# Reading an Antibody Interface, One Mutation at a Time

The target is a DUF2267 domain-containing protein from unclassified Nitrospirota, and the binder is an antibody Fv with two chains, VH and VL, each numbered sequentially from its first residue.

Target sequence: MKYDDFAQFVKERTRFRSDEDANRAISSVIELLGQRISSSQAVDIAAALPPEVRPYLMQRVQTPEAEPFALEKFLSAVGERTGVDRAAAGEQARAVLSVVGEWLPREELRDTLAQLPNEMRGFFEWMKKAA

Starting design, the first template: VH: EVQLVESGGGLIQPGGSLRLSCVVSGFTVSKSIMSWIRQAPGKGLEWVSVIIPDGFTLYADSVKGRFTISRDSSQNTLYLQMNSLRAEDTAVYYCARKRRGFDAWGQGTLVTVSS VL: DIQMTQSPSPLSASVGDRVTITCQASQDIKNKLNWYQQKPGKAPKLLIHDANKLQAGVPSRFSGSGSGTDFTFTISSLQPEDIATYYCQQDYDVPTTFGGGTKVEIK

Predicted complex (target, then binder):
């Protein structure tokens, strides 16, 4: 599984000013996802994702207590990290999470969704189309 | 058929070093989440370390800084380098594959750390 | 770290008995609980993953239930070959941790 392919799929789903900005959105969304799921789930899904994003996902393991936060706080944090407004942060989160959902094994996606608030599940559900 | 075969255990003095090997057939080590799990004689199971594909390694606090998990993709082999061994490291060491739980285990290799 | 408490330990029962082992996690682990069987001198064998999913090839007399913090493992009719120590394991947080084990013996 190659990062360049992952990043290309993300860039096809929303507009970025540069490759650097796309990479920042990917790392920011992956890091925040890792903070919202359990550390064992982060380890499990890291095996399915490109090596380049694994450090961001695995920060959760270095801070072992999950901080359960709602969708609005998730998106606000994305916007702060990427320097965009709430609407654009939503588009970036959806672009990244939809690619994650397409690349995860079915059972890992199910377990990840079970740990997330219901309003976040739609960000991945679109990712299960096509194949 | 899935097989995991550990080797490299033995008797060693405190402060010594050993390298454990786990030769795998039936699946690819470098594409798998692999762990070492140990069991002191007459005691329960304790997770020691994990390595993920292309990836991160994690260690139990009790072994961090002393043990190193690694693999050799060409030989389909998992390793555990154990340095600065202590009496409390005495255990049977298992290698295991993690999928939905640890669904494949070797038979284990005994490490005894004693003066 | 998540602590896993098993009971009873040990357990004696007769062939044909229904055997129940419980496992309690120190925090909510969802359904991320696995059960293993270990016979003397052998490696553990995974029986049940994700609280209630039976591994392929495992006899149907074994079952699991529960979620959150309280989990139950059941052998519906104990057989002589079921003499072993049984372990629960949480797979919710790193480090993954095991219960203390329940040794099942025949009376």

Every structure and every effect on binding described here is computed, resting on how a structure prediction model scored the interface, and none of it has been measured.

## Round 1: L58F in VH with Y92L in VL

VH Leu58, in CDR-H2, packs on target Val61. VL Tyr92, in CDR-L3, packs on target Ser38, while its backbone hydrogen-bonds to Ser38 and Ser40. The round enlarges one hydrophobic side chain and swaps an aromatic one for an aliphatic one. Does the interface tolerate both?

Prediction: the pair is far inferior to the template by the score, so the template stays. Phe58 still packs on Val61 and adds Met58 and Gln62, and Leu92 keeps all the contacts of Tyr92. The contacts therefore don't explain the large drop, and the two mutations can't be separated.

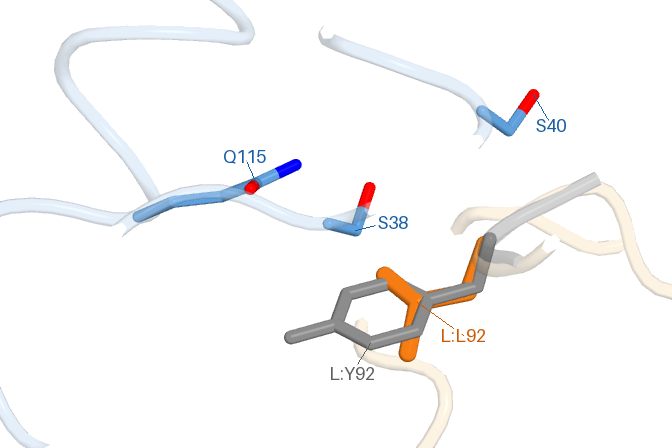
Close-up of Y92L in VL, with the old side chain in gray, the new one in orange, and target residues Ser38, Ser40 and Gln115 in blue. Here and below, any dashes link polar atoms that lie close in one sampled model; the text goes by what most predictions agree on, which may be fewer bonds.

## Round 2: D93Q in VL

VL Asp93, in CDR-L3, hydrogen-bonds to target Ser39, both side chain and backbone, and forms a salt bridge with target Arg60. Gln is longer and still polar, but carries no charge. What does removing the charge cost?

Prediction: affinity is expected to stay about the same, and the template is unchanged. Gln93 makes only slight contact with Ser39, Ser40, Pro64 and Glu65. The salt bridge is gone, as expected for a neutral side chain, yet the score hardly moves, which suggests that this polar network contributes less than its contacts imply.

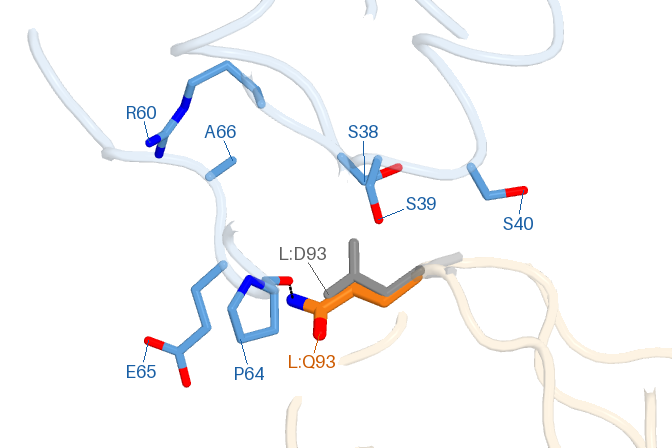
Close-up of D93Q in VL, with target residues Ser38, Ser39, Ser40, Arg60, Pro64, Glu65 and Ala66.

## Round 3: F56Y in VH with D93E in VL

VH Phe56, in CDR-H2, packs on target Arg54 and Met58; Tyr would add a hydroxyl to the ring. VL Asp93 has the Ser39 and Arg60 contacts just described, and Glu would keep its charge on a longer side chain. Do these two conservative mutations matter?

Prediction: the double mutant is a better predicted binder and becomes the template. Tyr56 still packs on Arg54 and Met58, and Glu93 keeps the hydrogen bonds to Ser39 and the salt bridge with Arg60. With the contacts unchanged, the gain has no visible source, and it belongs to the pair.

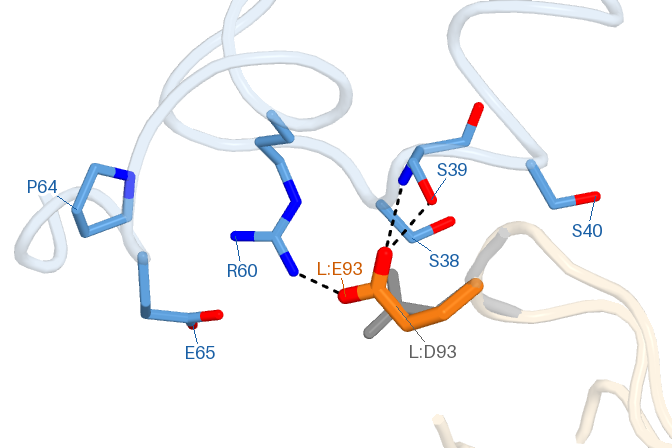
Close-up of D93E in VL, with target residues Ser38, Ser39, Ser40, Arg60, Pro64 and Glu65.

## Round 4: D54N, K98L and R100Y in VH with Y92L in VL

Three charged VH residues change at once. Asp54, in CDR-H2, packs on target Pro51 and Arg54 and pairs with Arg54. In CDR-H3, Lys98 hydrogen-bonds to target Ser40 and forms a salt bridge with Asp44, while Arg100 forms one with Asp111. VL Tyr92 again becomes Leu. Can the interface do without these charges?

Prediction: the modelled interface deteriorates severely, and the template stays. The model no longer places the complex with confidence, so there are no new contacts to interpret. Losing two positive charges that face target acids is a plausible contributor, but four mutations came together and none can be singled out.

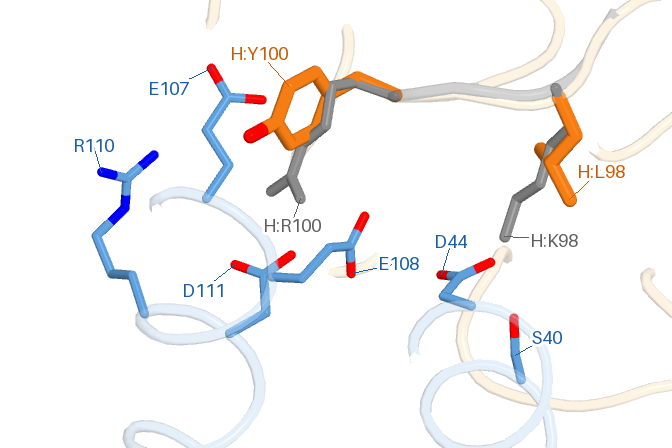
Close-up of R100Y and K98L in VH, laid onto the earlier design's pose, with target residues Ser40, Asp44, Glu107, Glu108, Arg110 and Asp111.

## Round 5: G101H in VH

VH Gly101 sits in CDR-H3 beside Arg100 and has no steady contact with the target. His brings a sizeable side chain where there was none. Can a residue that doesn't touch the target change the outcome?

Prediction: yes, G101H is superior by the score and joins the template. His101 makes no steady contact either, but neighbouring Arg100 now also packs on target Glu108. The benefit may therefore be indirect, through the loop.

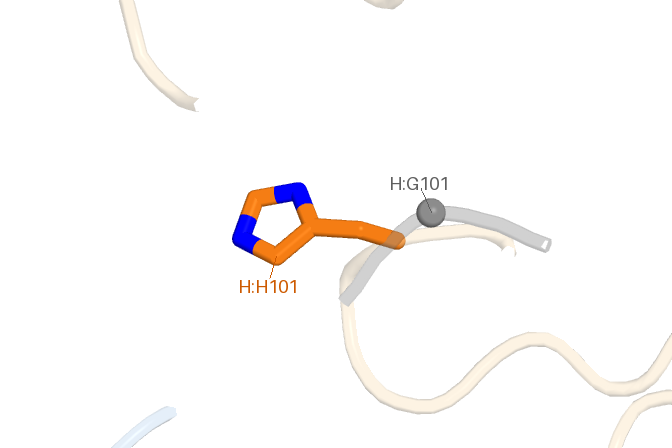
Close-up of G101H in VH, where no target residue is close enough to be drawn.

## Round 6: D54I and Y56E in VH with Y92N and V94I in VL

VH Asp54 packs on target Pro51 and pairs with Arg54; VH Tyr56 packs on Arg54 and Met58. In VL, Tyr92 has its contacts with Ser38 and Ser40, and Val94 packs on target Ser39, to which its backbone also hydrogen-bonds. The round moves a negative charge from position 54 to 56, shrinks Tyr92 and enlarges Val94. Is that a fair trade?

Prediction: this combination is expected to reduce affinity, and the template stays. Ile54 packs on Pro51 and Arg54 without the salt bridge, Glu56 loses Met58, and Asn92 keeps its backbone bonds but not the packing on Ser38. Ile94 does gain packing on Ser40, Val43 and Val61, and VH Ile52, Pro53 and Leu58 pick up contacts too. More contacts don't guarantee a better score; a polar Glu near Met58 may be part of the cost.

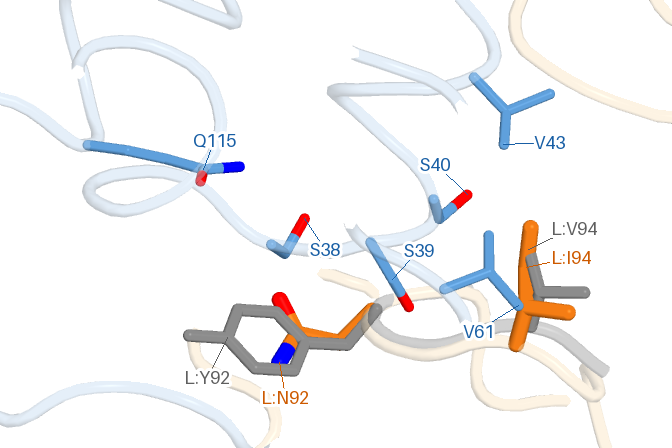
Close-up of V94I and Y92N in VL, with target residues Ser38, Ser39, Ser40, Val43, Val61 and Gln115.

## Round 7: I33L and P53G in VH with Y92E and E93D in VL

VH Ile33, in CDR-H1, and Pro53, in CDR-H2, both pack on target Ala47. VL Tyr92 sits against Ser38, and VL Glu93 packs on Ser38 and hydrogen-bonds to Ser39. What happens when all four change, Pro53 losing its side chain altogether?

Prediction: the quadruple mutant is a poorer predicted binder, and the template holds. Leu33 shifts to Val43 and Asp44, Gly53 touches nothing steadily, Glu92 retains the contacts of Tyr92, and Asp93 keeps only a hydrogen bond to Ser39. Elsewhere, Arg100 gains a salt bridge with Glu107 while VL Lys32 loses its own with Asp111. Lost packing on Ala47 is a likely factor, though the blame remains shared.

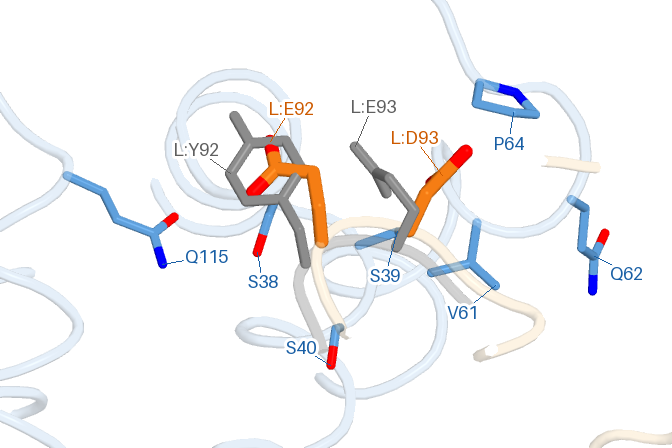
Close-up of Y92E and E93D in VL, with target residues Ser38, Ser39, Ser40, Val61, Gln62, Pro64 and Gln115.

## Round 8: Y56T in VH

VH Tyr56 packs on target Arg54 and Met58. Thr is much smaller and has no ring. Is a small side chain enough here?

Prediction: Y56T is inferior by the score, and the template is retained. Thr56 reaches only Met58, and VH Ile52 loses its packing on Ala46, although VL Val94 gains Val61. As this is a single mutation, the result is easier to read: position 56 seems to need more bulk than Thr offers.

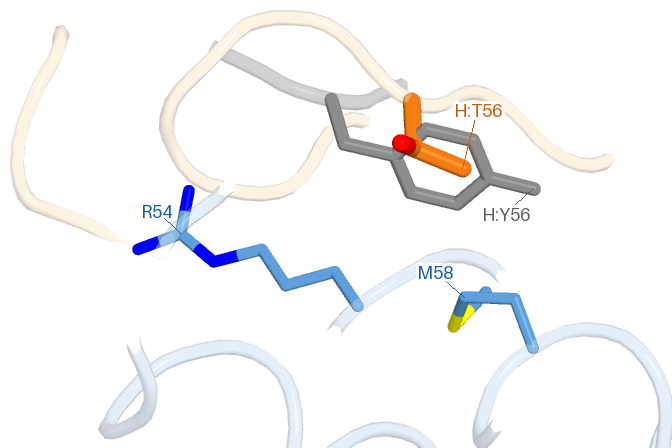
Close-up of Y56T in VH, with target residues Arg54 and Met58.

## Round 9: I52W in VH with D91H in VL

VH Ile52, in CDR-H2, packs on target Ala46 and Ala47. VL Asp91, in CDR-L3, hydrogen-bonds to target Ser40 through backbone and side chain, despite lying near the like charge of Asp44. Would a large ring and the loss of a negative charge help?

Prediction: the modelled interface deteriorates greatly, and the template stays. The model gives no reliable placement, so no contacts can be compared. Trp may simply be too big opposite two small alanines, but D91H came with it and could be equally responsible.

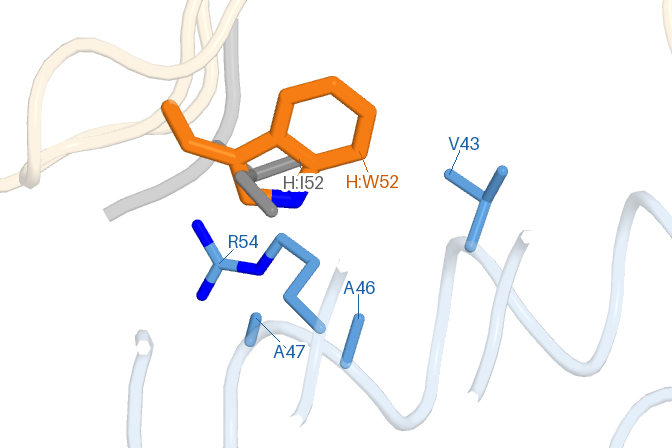
Close-up of I52W in VH, with target residues Val43, Ala46, Ala47 and Arg54.

## Round 10: V29I, K31R, G55D and Y56L in VH

Val29 and Lys31, in CDR-H1, and Gly55, in CDR-H2, have no steady target contact. Tyr56 packs on target Arg54 and Met58. Three mutations are thus off the contact surface, and one replaces an aromatic ring with a branched aliphatic chain. Which way does the balance tip?

Prediction: the set is expected to enhance affinity and becomes the template. Ile29, Arg31 and Asp55 still make no steady contact, and Leu56 packs on the same two residues. VH Ile52 and Leu58 now also reach Met58, and the Pro53 backbone hydrogen-bonds to Arg54, while Asp54 loses its salt bridge with Arg54. A stronger hydrophobic cluster around Met58 may explain the gain.

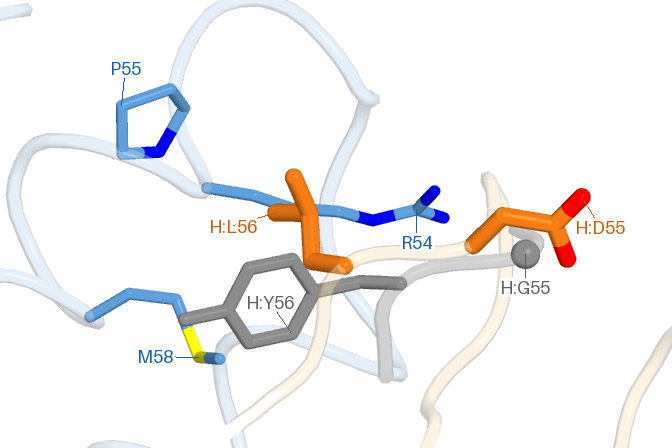
Close-up of Y56L and G55D in VH, with target residues Arg54, Pro55 and Met58.

## Round 11: I33S, L56F and L58Y in VH with E93T in VL

VH Ile33 packs on target Ala47, Leu56 on Arg54 and Met58, and Leu58 on Met58 and Val61. VL Glu93 packs on Ser38, hydrogen-bonds to Ser39 and pairs with Arg60. The round makes one hydrophobic residue polar, two aliphatic ones aromatic, and one acid neutral. Does the interface hold?

Prediction: the modelled interface worsens, and the template stays. Ser33 scarcely reaches Ala47, Phe56 and Tyr58 both lose Met58, and Thr93 has only packing on Glu65. The loss of hydrophobic contact fits the result, but no single mutation can be held to account.

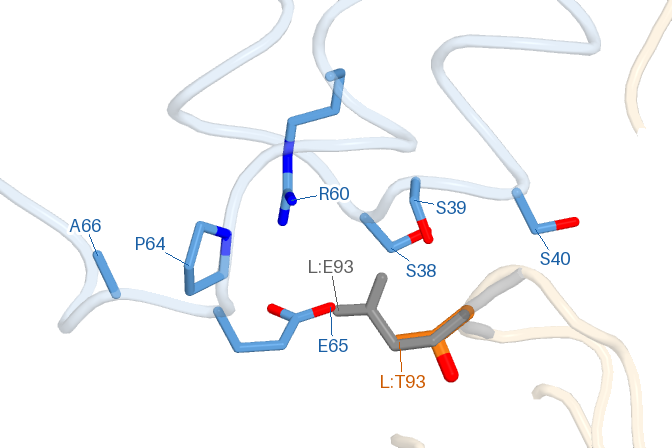
Close-up of E93T in VL, with target residues Ser38, Ser39, Ser40, Arg60, Pro64, Glu65 and Ala66.

## Round 12: L56Y in VH

VH Leu56 packs on target Arg54 and Met58. This mutation returns Tyr to position 56 and leaves the rest of the template alone. Does the choice between them matter?

Prediction: L56Y is a poorer predicted binder, and Leu56 stays. Tyr56 packs only on Met58. Asp54 regains its salt bridge with Arg54, but VL Glu93 loses its own with Arg60. In this template, then, Leu is preferred over Tyr, perhaps because a purely hydrophobic side chain suits Met58 better.

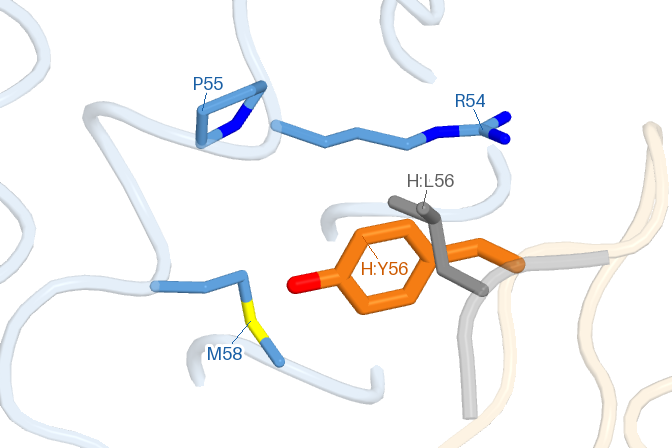
Close-up of L56Y in VH, with target residues Arg54, Pro55 and Met58.

## Round 13: I29V in VH

VH Ile29 has no steady contact with the target, and Val is one carbon shorter. Can so small a change away from the interface register?

Prediction: the two are level by the score, and the template is unchanged. Val29 makes no steady contact either, though Arg100 now lies close to the like charge of target Arg110. Similar size and hydrophobicity probably make the two residues interchangeable.

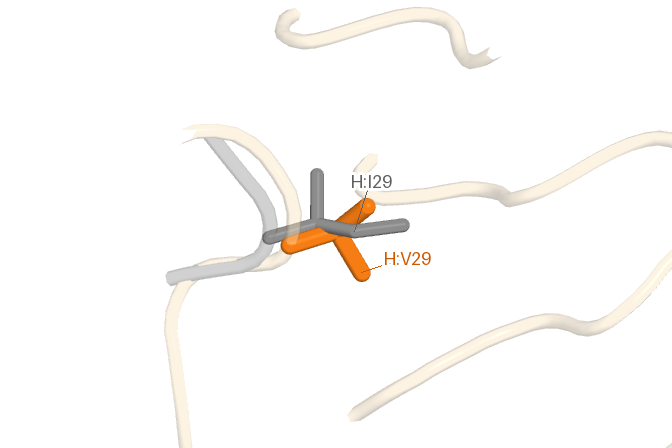
Close-up of I29V in VH, where no target residue is close enough to be drawn.

## Round 14: D54N in VH

VH Asp54 packs on target Pro51, and in this template it has no salt bridge with Arg54. Asn is nearly the same size but neutral. Is the charge still worth anything?

Prediction: affinity is expected to be essentially unchanged, and Asp54 stays. Asn54 packs on Pro51 just as before. With no salt bridge to lose, the similar size of the two residues likely accounts for the tie.

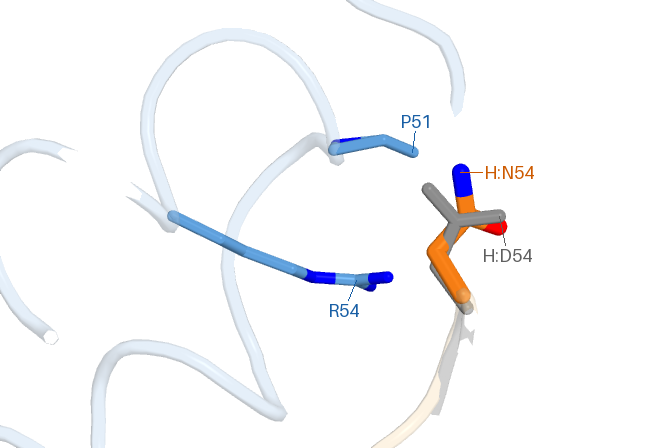
Close-up of D54N in VH, with target residues Pro51 and Arg54.

## The final design

The overall best is the template from round 10. It carries V29I, K31R, G55D, F56L and G101H in VH and D93E in VL, and is predicted to be a far better binder than the starting design.

Final design: VH: EVQLVESGGGLIQPGGSLRLSCVVSGFTISRSIMSWIRQAPGKGLEWVSVIIPDDLTLYADSVKGRFTISRDSSQNTLYLQMNSLRAEDTAVYYCARKRRHFDAWGQGTLVTVSS VL: DIQMTQSPSPLSASVGDRVTITCQASQDIKNKLNWYQQKPGKAPKLLIHDANKLQAGVPSRFSGSGSGTDFTFTISSLQPEDIATYYCQQDYEVPTTFGGGTKVEIK

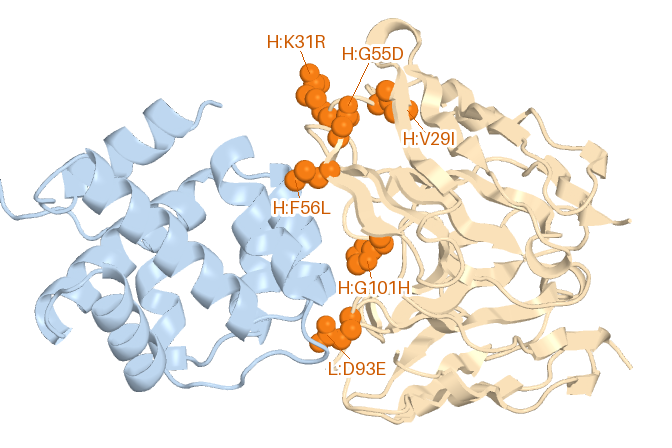
The whole final complex, with the target in pale blue, the binder in pale orange, and the side chains that differ from the start shown as orange spheres.

## What this target wants from a binder

The predictions favor a hydrophobic VH patch set against the target's Ala46, Ala47, Met58 and Val61. Position 56 is the best tested: Leu beats Tyr directly, and Thr falls short of Tyr. Glu and Phe also appeared there in losing sets, where their own effect is hidden. Aliphatic residues at 33, 52 and 58 are the safer choice, since every replacement tried there lost, though always in company.

Around this patch, charge should complement charge. VH Lys98 and Arg100 and VL Lys32 face target acids, among them Asp44, Glu107 and Asp111, and the one set that neutralized both VH residues did very badly. VL Glu93 suits Ser39 and Arg60 and is part of the best design, yet Gln matched Asp there early on, so its advantage is modest or uncertain. At VH 54, Asp and Asn are equivalent in the final setting.

VL Tyr92 is best left alone: Leu, Asn and Glu all appeared in losing sets, though none was tested by itself. Finally, residues off the interface deserve attention, because G101H helped without steady contact of its own. What the predictions advise against is small or polar side chains in the hydrophobic patch, loss of the positive charges facing the acids, and trust in contact lists alone, which several times failed to explain the result.